Biochemist: The target is the PhoD-like phosphatase metallophosphatase domain-containing protein from Phytoactinopolyspora halotolerans.

Target sequence: MVAYAHDSSPRSPHLSVRVLAHQTAIAQLDVREGSETVVPMDTWDGYTASRERILDAARERGVRNLVSIAGDLHRSVASELRPDYDDDASPNVGTEFVGTSISSGRDGMDHDETGRILLAENPHIKYHNFQRGYVRCEVTPQQWTADYRVADKVTEPDGTVSTRARLVVEDGDPTIHTT

Starting minibinder: GDDDADQPRFVIELVVALNEDGEPVIIITITVIQPGEEEEDGEVIVIEIPAEPDEENNEQVLLLDNTEGATATVRVYIIKDDEDPVEVILDFFN

The predicted pose of the binder on its target:
């Protein structure tokens, strides 16, 4: 017989996921060209103060499992979210999954030079792809999974779609793991 | 957990497409799959968001609610130009 203890720490059942579904990527997506920072996508990088305010507010309110989803016409990107990417003490507070297009008239490619530089210079970016595709996420009480699905071509009718990467975020831990 | 996994599953798919005016939109498809259902029979919620915001909307501050007492849920906040945020709530239990 289980006695109902009056207890303010309910075990396991208070999983909570907050998804921000919005128009452009929040994560920093910088590419350095010499001494300049170049941003290859429409992002919040021109609005750093707004990014910091929202992510710090989520952290201070104890929001668990913060996930951002957004879109970009050209690139798929998955990133860890930090209020201040220039501050080593700024922790990860969430994750972001940016999906791309499958209706473009061009095929794209798996890797390009910009994507290579993005990954090399932004350790918080855990996946980048320049092919057409979409992202399929599945959410359970234990984890968020994101399958980045890519089309090998969209300019011909016999193209195929496959899973290029599977990413996993565990409950309570805003770290992206590749499987 | 304690068990056996007769829980709903939520699939969230995300793709950018062009609308009938040729403008890019983000299509978010949420499929709610009850225990024992196949995905193709799940209830579907479709949300469209313009893919390019007005410059001023990038400065919005989102106030996240306290979820004290909430059972396991996924809360999806839909953020669009010129509209108050809309909330979609997906429950794992009950």
């Amino acid at each position: 017989m289980v006695a109902y203890a009056h207890d303010s720490s309910p075990r396991s059942p208070h999983l909570s996921v907050r998804v921000l579904a919005h128009q452009t990527a929040i994560a920093q997506l910088d590419v350095r060209e010499g001494s300049e920072t170049v941003v290859p996508m429409d992002t919040w990088d021109g609005y750093t103060a707004s990014r910091e305010r929202i992510l710090d507010a989520a952290r201070e309110r104890g929001v668990r499992n913060l996930v951002s989803i957004a879109g970009d016409l050209h690139r798929s990107v998955a990133s860890e979210l930090r209020p201040d990417y220039d501050d080593d003490a700024s922790p990860n507070v969430g994750t972001e999954f940016v999906g791309t297009s499958i209706s473009s008239g061009r095929d794209g490619m798996d890797h390009d030079e910009t994507g290579r530089i993005l990954l090399a210079e932004n350790p918080h970016i855990k996946y980048h792809n320049f092919q057409r595709g979409y992202v399929r996420c599945e959410v359970t009480p234990q984890q968020w999974t994101a399958d980045y699905r890519v089309a090998d071509k969209v300019t011909e009718p016999d193209g195929t779609v496959s899973t290029r990467a599977r990413l996993v975020v565990e409950d309570g831990d805003p770290t992206i793991h590749t499987t | 957990g304690d068990d056996d996994a007769d829980q709903p599953r939520f699939v969230i798919e995300l793709v950018v497409a062009l609308n009938e005016d040729g403008e890019p939109v983000i299509i978010i498809t949420i499929t709610v799959i009850q225990p024992g259902e196949e995905e193709e029979d799940g209830e579907v919620i479709v949300i469209e968001i313009p893919a390019e915001p007005d410059e001023e909307n990038n400065e919005q501050v989102l106030l996240l609610d306290n979820t004290e007492g909430a059972t396991a849920t996924v809360r999806v906040y839909i953020i669009k130009d010129d509209e108050d945020p809309v909330e979609v709530i997906l429950d794992f239990f009950n």

Every structure and binding outcome discussed here is computed rather than measured.

The first design changes binder Phe10, whose backbone pairs with target Val139, to Tyr. Might it bind more poorly?

Structural biologist: No, predicted binding is similar. Tyr10 keeps the pairing and adds packing against Val139, while a shifted pose trades contacts elsewhere. The start remains our reference, the best design so far.

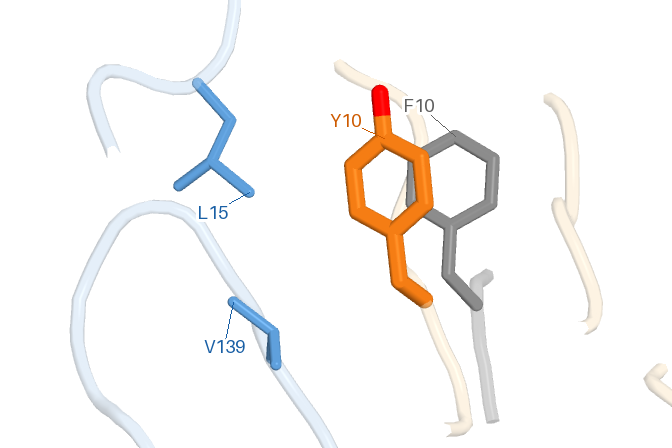
Phe10 to Tyr near target Leu15 and Val139, with the old side chain gray, the new one orange and target residues blue. Here and below, any dashes link polar atoms that lie close in one sampled model; the text goes by what most predictions agree on, which may be fewer bonds.

Biochemist: Binder Phe92 rests against target Leu15, Val139, Thr140 and Pro141. Say it becomes Val: gain, loss or no real change?

Structural biologist: No real change is predicted. Val92 lets go of that patch, suggesting the ring is dispensable in this pose.

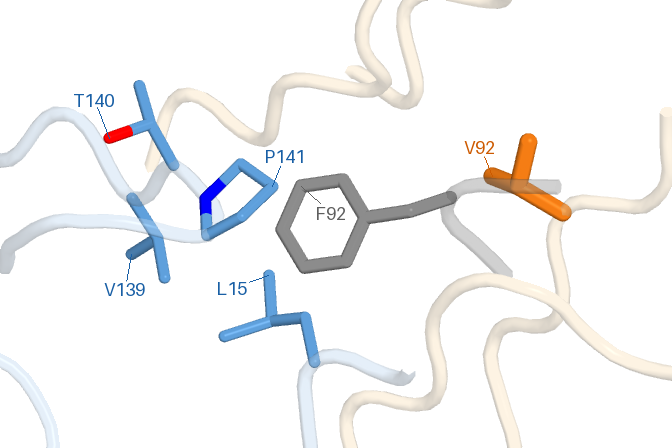
Phe92 to Val, with target Leu15, Val139, Thr140 and Pro141.

Biochemist: Binder Leu14 touches target Ala70, Gly99 and Val135; Val16, the loops around target Gly71 and Thr100; Ile79, target Ala21 and His22. Would Leu14 to Met, Val16 to Arg and Ile79 to Ala be an upgrade?

Structural biologist: No, a predicted downgrade. Met14 stays paired and Arg16 adds a hydrogen bond to target His74, but Ala79 disengages as the pose shifts. That loss may outweigh the additions.

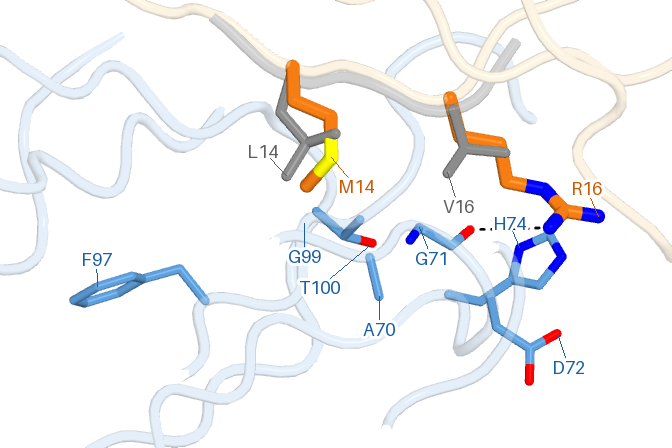
Val16 to Arg and Leu14 to Met, with target Ala70, Gly71, His74 and Thr100.

Biochemist: Binder Leu62 grazes target Leu20 and Ile54, and binder Asp81 hydrogen-bonds to target Gln23. Might Leu62 to Gln and Asp81 to Asn, with Ile79 to Glu, weaken binding?

Structural biologist: No, similar binding is expected. Gln62 has no steady partner, while Glu79 and Asn81 preserve the old contacts, so position 79 apparently need not be hydrophobic.

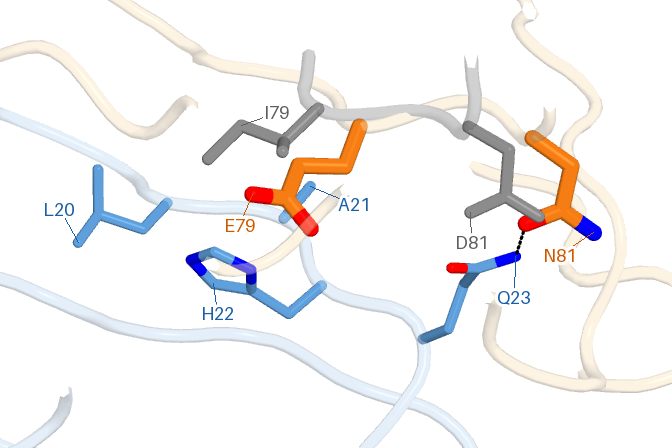
Ile79 to Glu and Asp81 to Asn, with target Ala21, His22 and Gln23.

Biochemist: Binder Glu13 salt-bridges target Arg136, and binder Ile28 meets target Ile69. Take Glu13 to Gly, Ile28 to Ala and the loop-contacting Val16 to Glu: gain, loss or neither?

Structural biologist: A large predicted loss. That bridge disappears, Ala28 hardly reaches Ile69, and Glu16 loses its backbone hydrogen bonds. A carboxylate near target Asp72 may also be unfavorable, though no change is isolated.

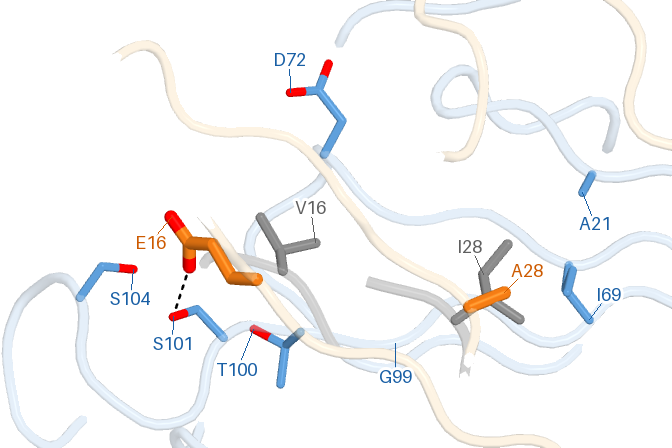
Val16 to Glu and Ile28 to Ala, with target Ile69, Asp72 and Ser101.

Biochemist: Binder Thr67 only brushes target Arg18. Would Thr67 to Leu be an upgrade?

Structural biologist: Yes, a predicted upgrade, and the new reference. The pose shifts, seating Leu67 against target Leu15, Val139, Thr140 and Pro141, while binder Val86 reaches target Ile54. Leucine probably suits that largely nonpolar patch better than threonine.

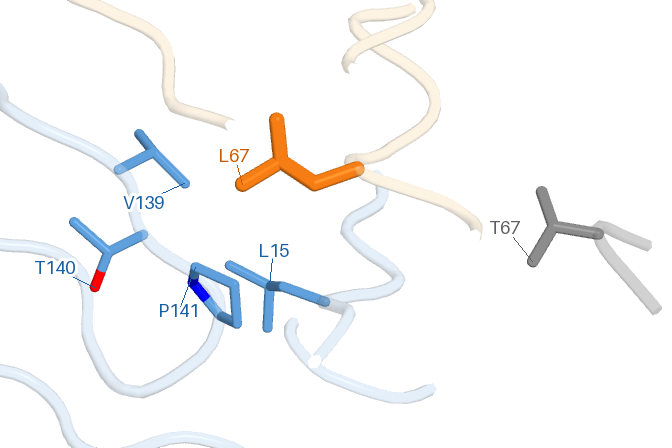
Thr67 to Leu, with the old binder laid onto the new pose beside target Leu15, Val139, Thr140 and Pro141.

Biochemist: Now that Leu67 becomes Asp, binder Val16, against target Gly71, Thr100 and Ser101, becomes Ala, and the unengaged Ala70 becomes Ile. Might binding suffer?

Structural biologist: Yes, poorer binding is expected. Ala16 still meets the loops and Ile70 stays free, but Asp67 leaves the patch, plausibly because burying a charge is costly.

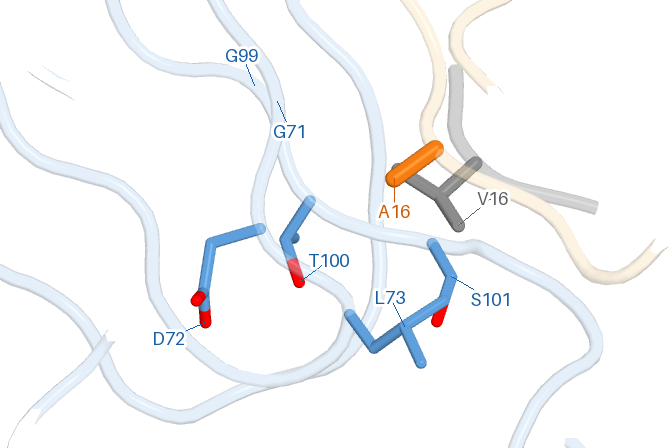
Val16 to Ala, with target Gly71, Leu73, Thr100 and Ser101.

Biochemist: Binder Val15 touches target Ile102 and Tyr134, Glu59 has no steady partner, and Ile89 touches target Leu20 and Ile54. Val15 to Ala, Glu59 to Asp and Ile89 to Leu: gain, loss or neither?

Structural biologist: Neither, by prediction. Ala15 keeps Tyr134, Asp59 reaches target His22, and Leu89 meets target Ile54 and Leu66. These exchanges may balance.

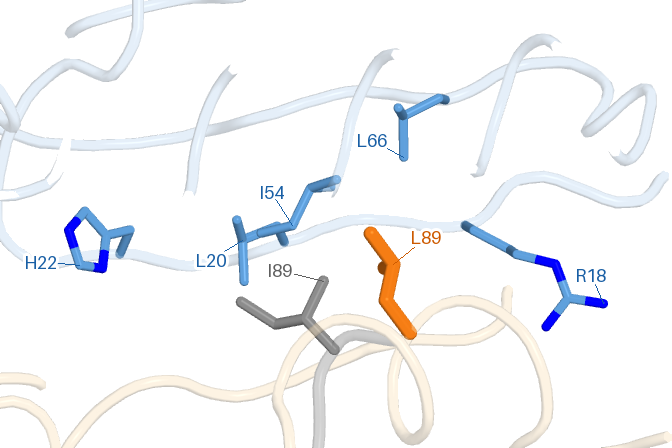
Ile89 to Leu, with target Arg18, Leu20, Ile54 and Leu66.

Biochemist: Binder Leu64 touches target Val19, Asp65 is unengaged, and Glu87 salt-bridges target Arg53. Would Leu64 to Ile, Asp65 to Glu and Glu87 to Asp be an upgrade?

Structural biologist: No, more of a wash in the predictions. Ile64 adds backbone pairing with target Val17, which Glu65 skims, perhaps offsetting the bridge the shorter Asp87 loses.

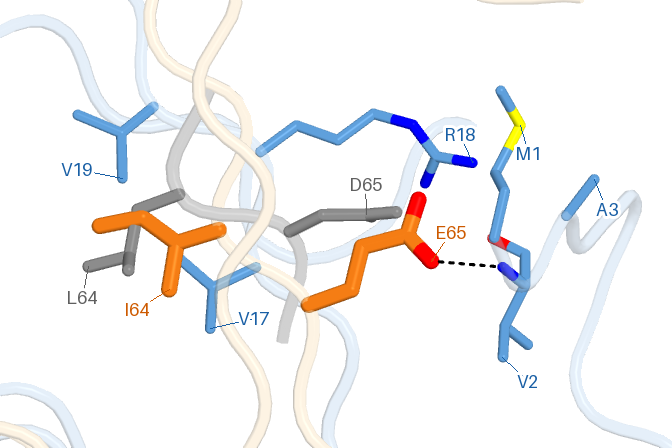
Leu64 to Ile and Asp65 to Glu, with target Val17, Arg18 and Val19.

Biochemist: Binder Asn66 grazes target Leu15 and Ser16. Might Asn66 to Arg bind more poorly?

Structural biologist: Yes, that is the prediction. Arg66 finds no partner, and binder Val86 leaves target Ile54 as the pose shifts. The local contacts don't explain why.

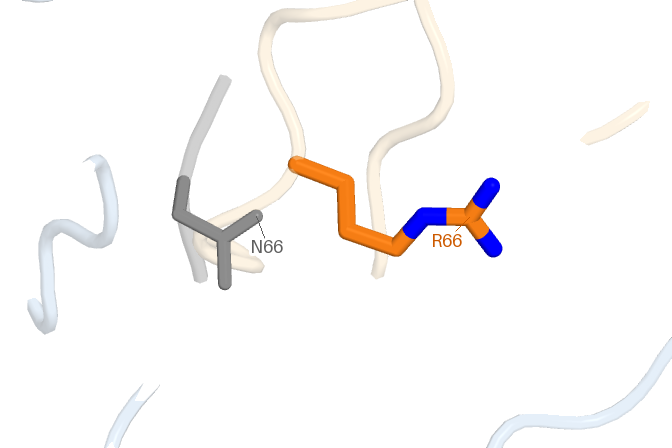
Asn66 to Arg, with the old binder laid onto the new pose.

Biochemist: Binder Leu90 and Phe93 lie against the target helix around Ile54. Say we make Leu90 to Val and Phe93 to Trp, plus the free Glu59 to Asp. Gain, loss or neither?

Structural biologist: A predicted loss. Asp59 hydrogen-bonds to target His22, but Val90 and Trp93 both disengage. Valine is a poor helix former and tryptophan may be too bulky; either could contribute.

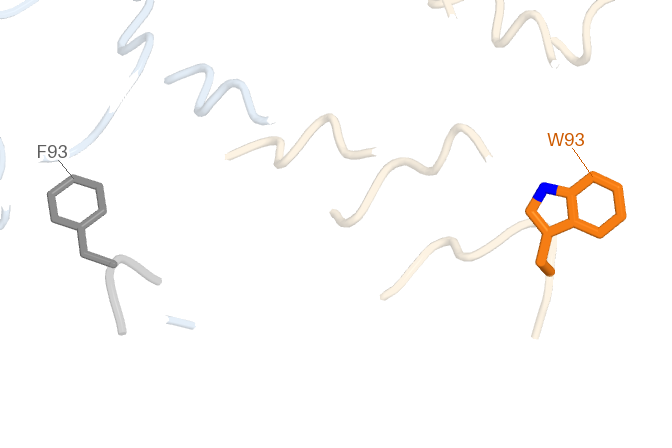
Phe93 to Trp, with the old binder laid onto the new pose.

Biochemist: Binder Val11 touches target Arg136, and Pro50 makes a backbone hydrogen bond to target Gln23. Would Val11 to Asn, Pro50 to Arg and Glu59 to Leu be an upgrade?

Structural biologist: No, a large predicted downgrade. None of the new residues holds a contact, and the pose shifts. Losing valine's strand preference or proline's rigidity might matter.

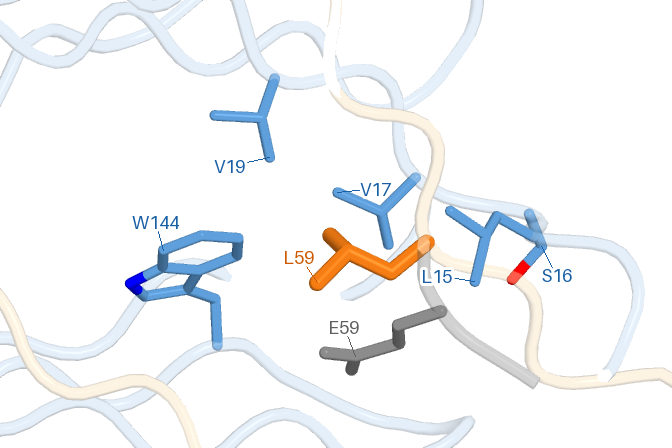
Glu59 to Leu, with the old binder laid onto the new pose beside target Leu15, Val17, Val19 and Trp144.

Biochemist: Binder Glu68 skims target His14 and Leu15. Might Glu68 to Ile, with Val16 to Ala at the loops and Leu67 to Asn at the nonpolar patch, weaken binding?

Structural biologist: Yes, far poorer binding is expected. Ala16 retains packing, but Asn67 and Ile68 hold nothing. Asparagine is neutral, so lost hydrophobic packing may matter more than charge at 67. However, both designs that remove Leu67 also carry Ala16.

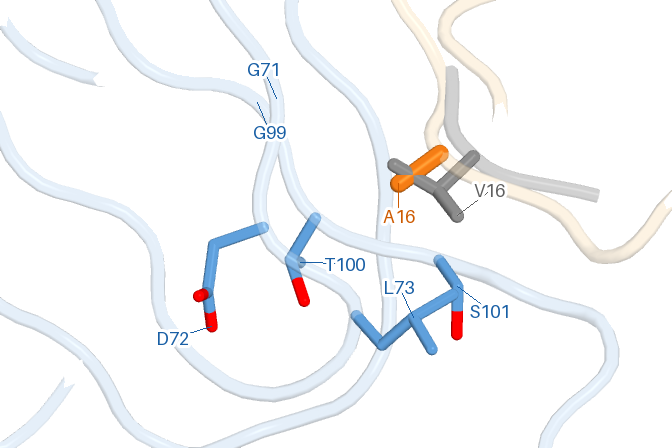
Val16 to Ala, with target Gly71, Asp72, Thr100 and Ser101.

Biochemist: Take binder Leu64 to Thr beside target Val19, the free Ala70 to Phe, and Glu87 to Phe at the bridge to target Arg53. Gain, loss or neither?

Structural biologist: No real change is predicted. Thr64 disengages, but in a shifted pose Phe70 makes a backbone hydrogen bond to target Arg11 and Phe87 meets target Tyr4 and Leu20, possibly compensating.

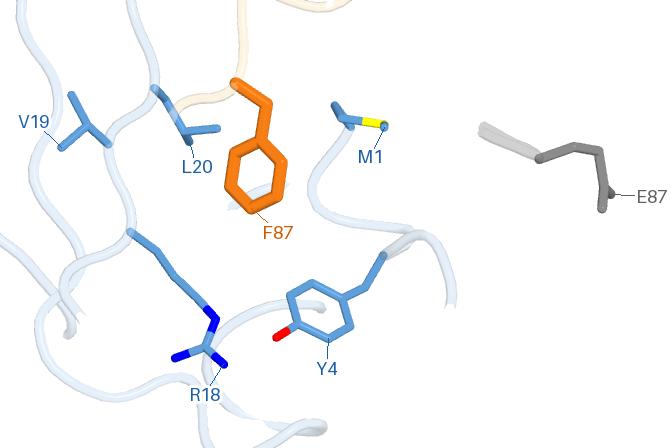
Glu87 to Phe, with the old binder laid onto the new pose beside target Tyr4 and Leu20.

Biochemist: Binder Ala51 and Gln60 brush target Gln23 and Ala21, respectively. Would Ala51 to Gly and Gln60 to Phe, with Leu64 to Asp, be an upgrade?

Structural biologist: No, a predicted downgrade. Phe60 reaches target Trp44 and Asp64 salt-bridges target Arg18, but the shifted pose also brings binder Arg75 near Arg18. Repulsion and lost packing on target Val19 may outweigh the gains.

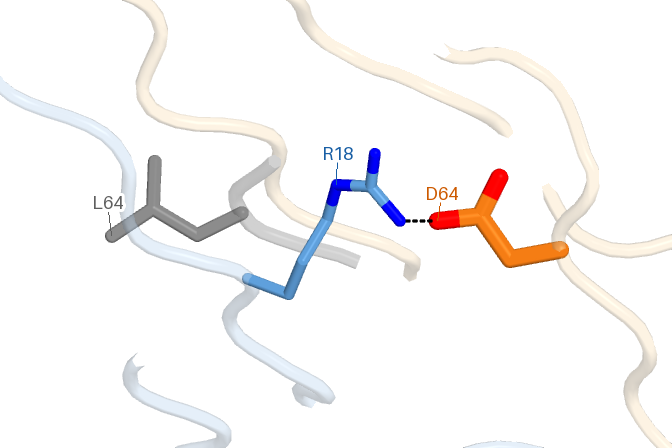
Leu64 to Asp, with the old binder laid onto the new pose beside target Arg18.

Biochemist: Binder Phe10 pairs with target Val139, Ile12 pairs with target Cys137 and touches Trp144, and binder Asp65 is unengaged. Might Phe10 to Tyr, Ile12 to Val and Asp65 to Ile bind more poorly?

Structural biologist: No, better binding is predicted, making this the reference. Tyr10 adds target Leu15, Val12 loses Trp144, and Ile65 pairs with and packs against target Val19. The binder strand now runs along target Val17 to Ala21, with Leu67 moving onto Val17 and Val19. Strand-favoring isoleucine plausibly encourages this, but its effect isn't isolated.

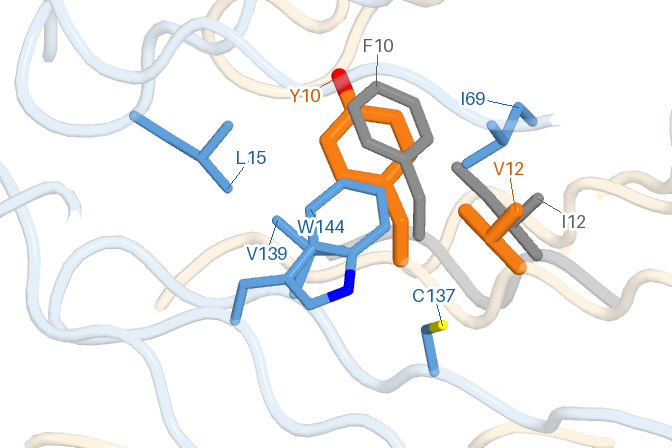
Ile12 to Val and Phe10 to Tyr, with target Leu15, Cys137, Val139 and Trp144.

Biochemist: Suppose binder Val12, paired with target Cys137, returns to Ile. An upgrade?

Structural biologist: No, a predicted wash. Ile12 regains target Trp144, but that packing apparently adds little.

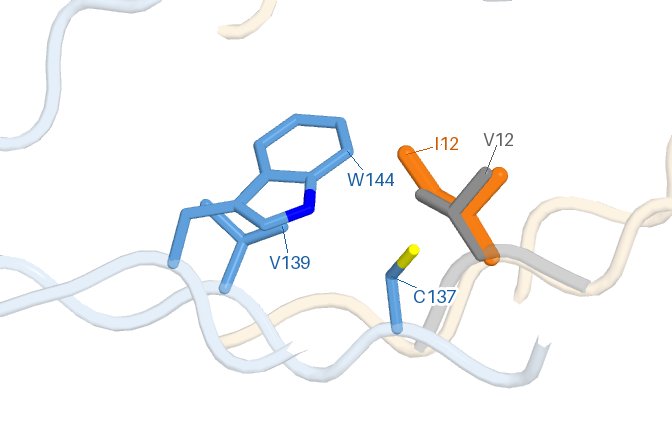
Val12 to Ile, with target Cys137, Val139 and Trp144.

Biochemist: Which design is best overall?

Structural biologist: The one carrying Phe10 to Tyr, Ile12 to Val, Asp65 to Ile and Thr67 to Leu. It is predicted to bind far better than the start, with a confidently modelled interface.

Its sequence: GDDDADQPRYVVELVVALNEDGEPVIIITITVIQPGEEEEDGEVIVIEIPAEPDEENNEQVLLLINLEGATATVRVYIIKDDEDPVEVILDFFN

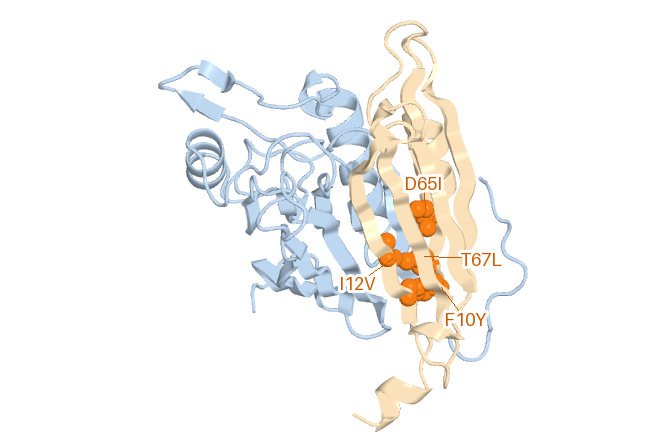
The final complex, with the target pale blue, the binder pale orange and changed side chains as orange spheres.

Biochemist: What does this target want from a binder?

Structural biologist: The predictions favor backbone pairing along two target strands, supported by nonpolar side chains. Binder positions 10 to 14 follow target Val139 to Val135, accepting Phe or Tyr at 10 and Val or Ile at 12, while Glu13 bridges target Arg136 and a compact Val16 fits the loops. Binder Leu63, Ile65 and Leu67 follow target Ala21 to Val17. Binder Val86, Ile89, Leu90 and Phe93 cover the target helix around Ile54.

They disfavor Arg at 66 and, judging only from combined changes, charge at 16, Asp at 64, Asp or Asn at 67, Val90 with Trp93, and giving up the contacts of Val11, Glu13, Ile28 and Pro50.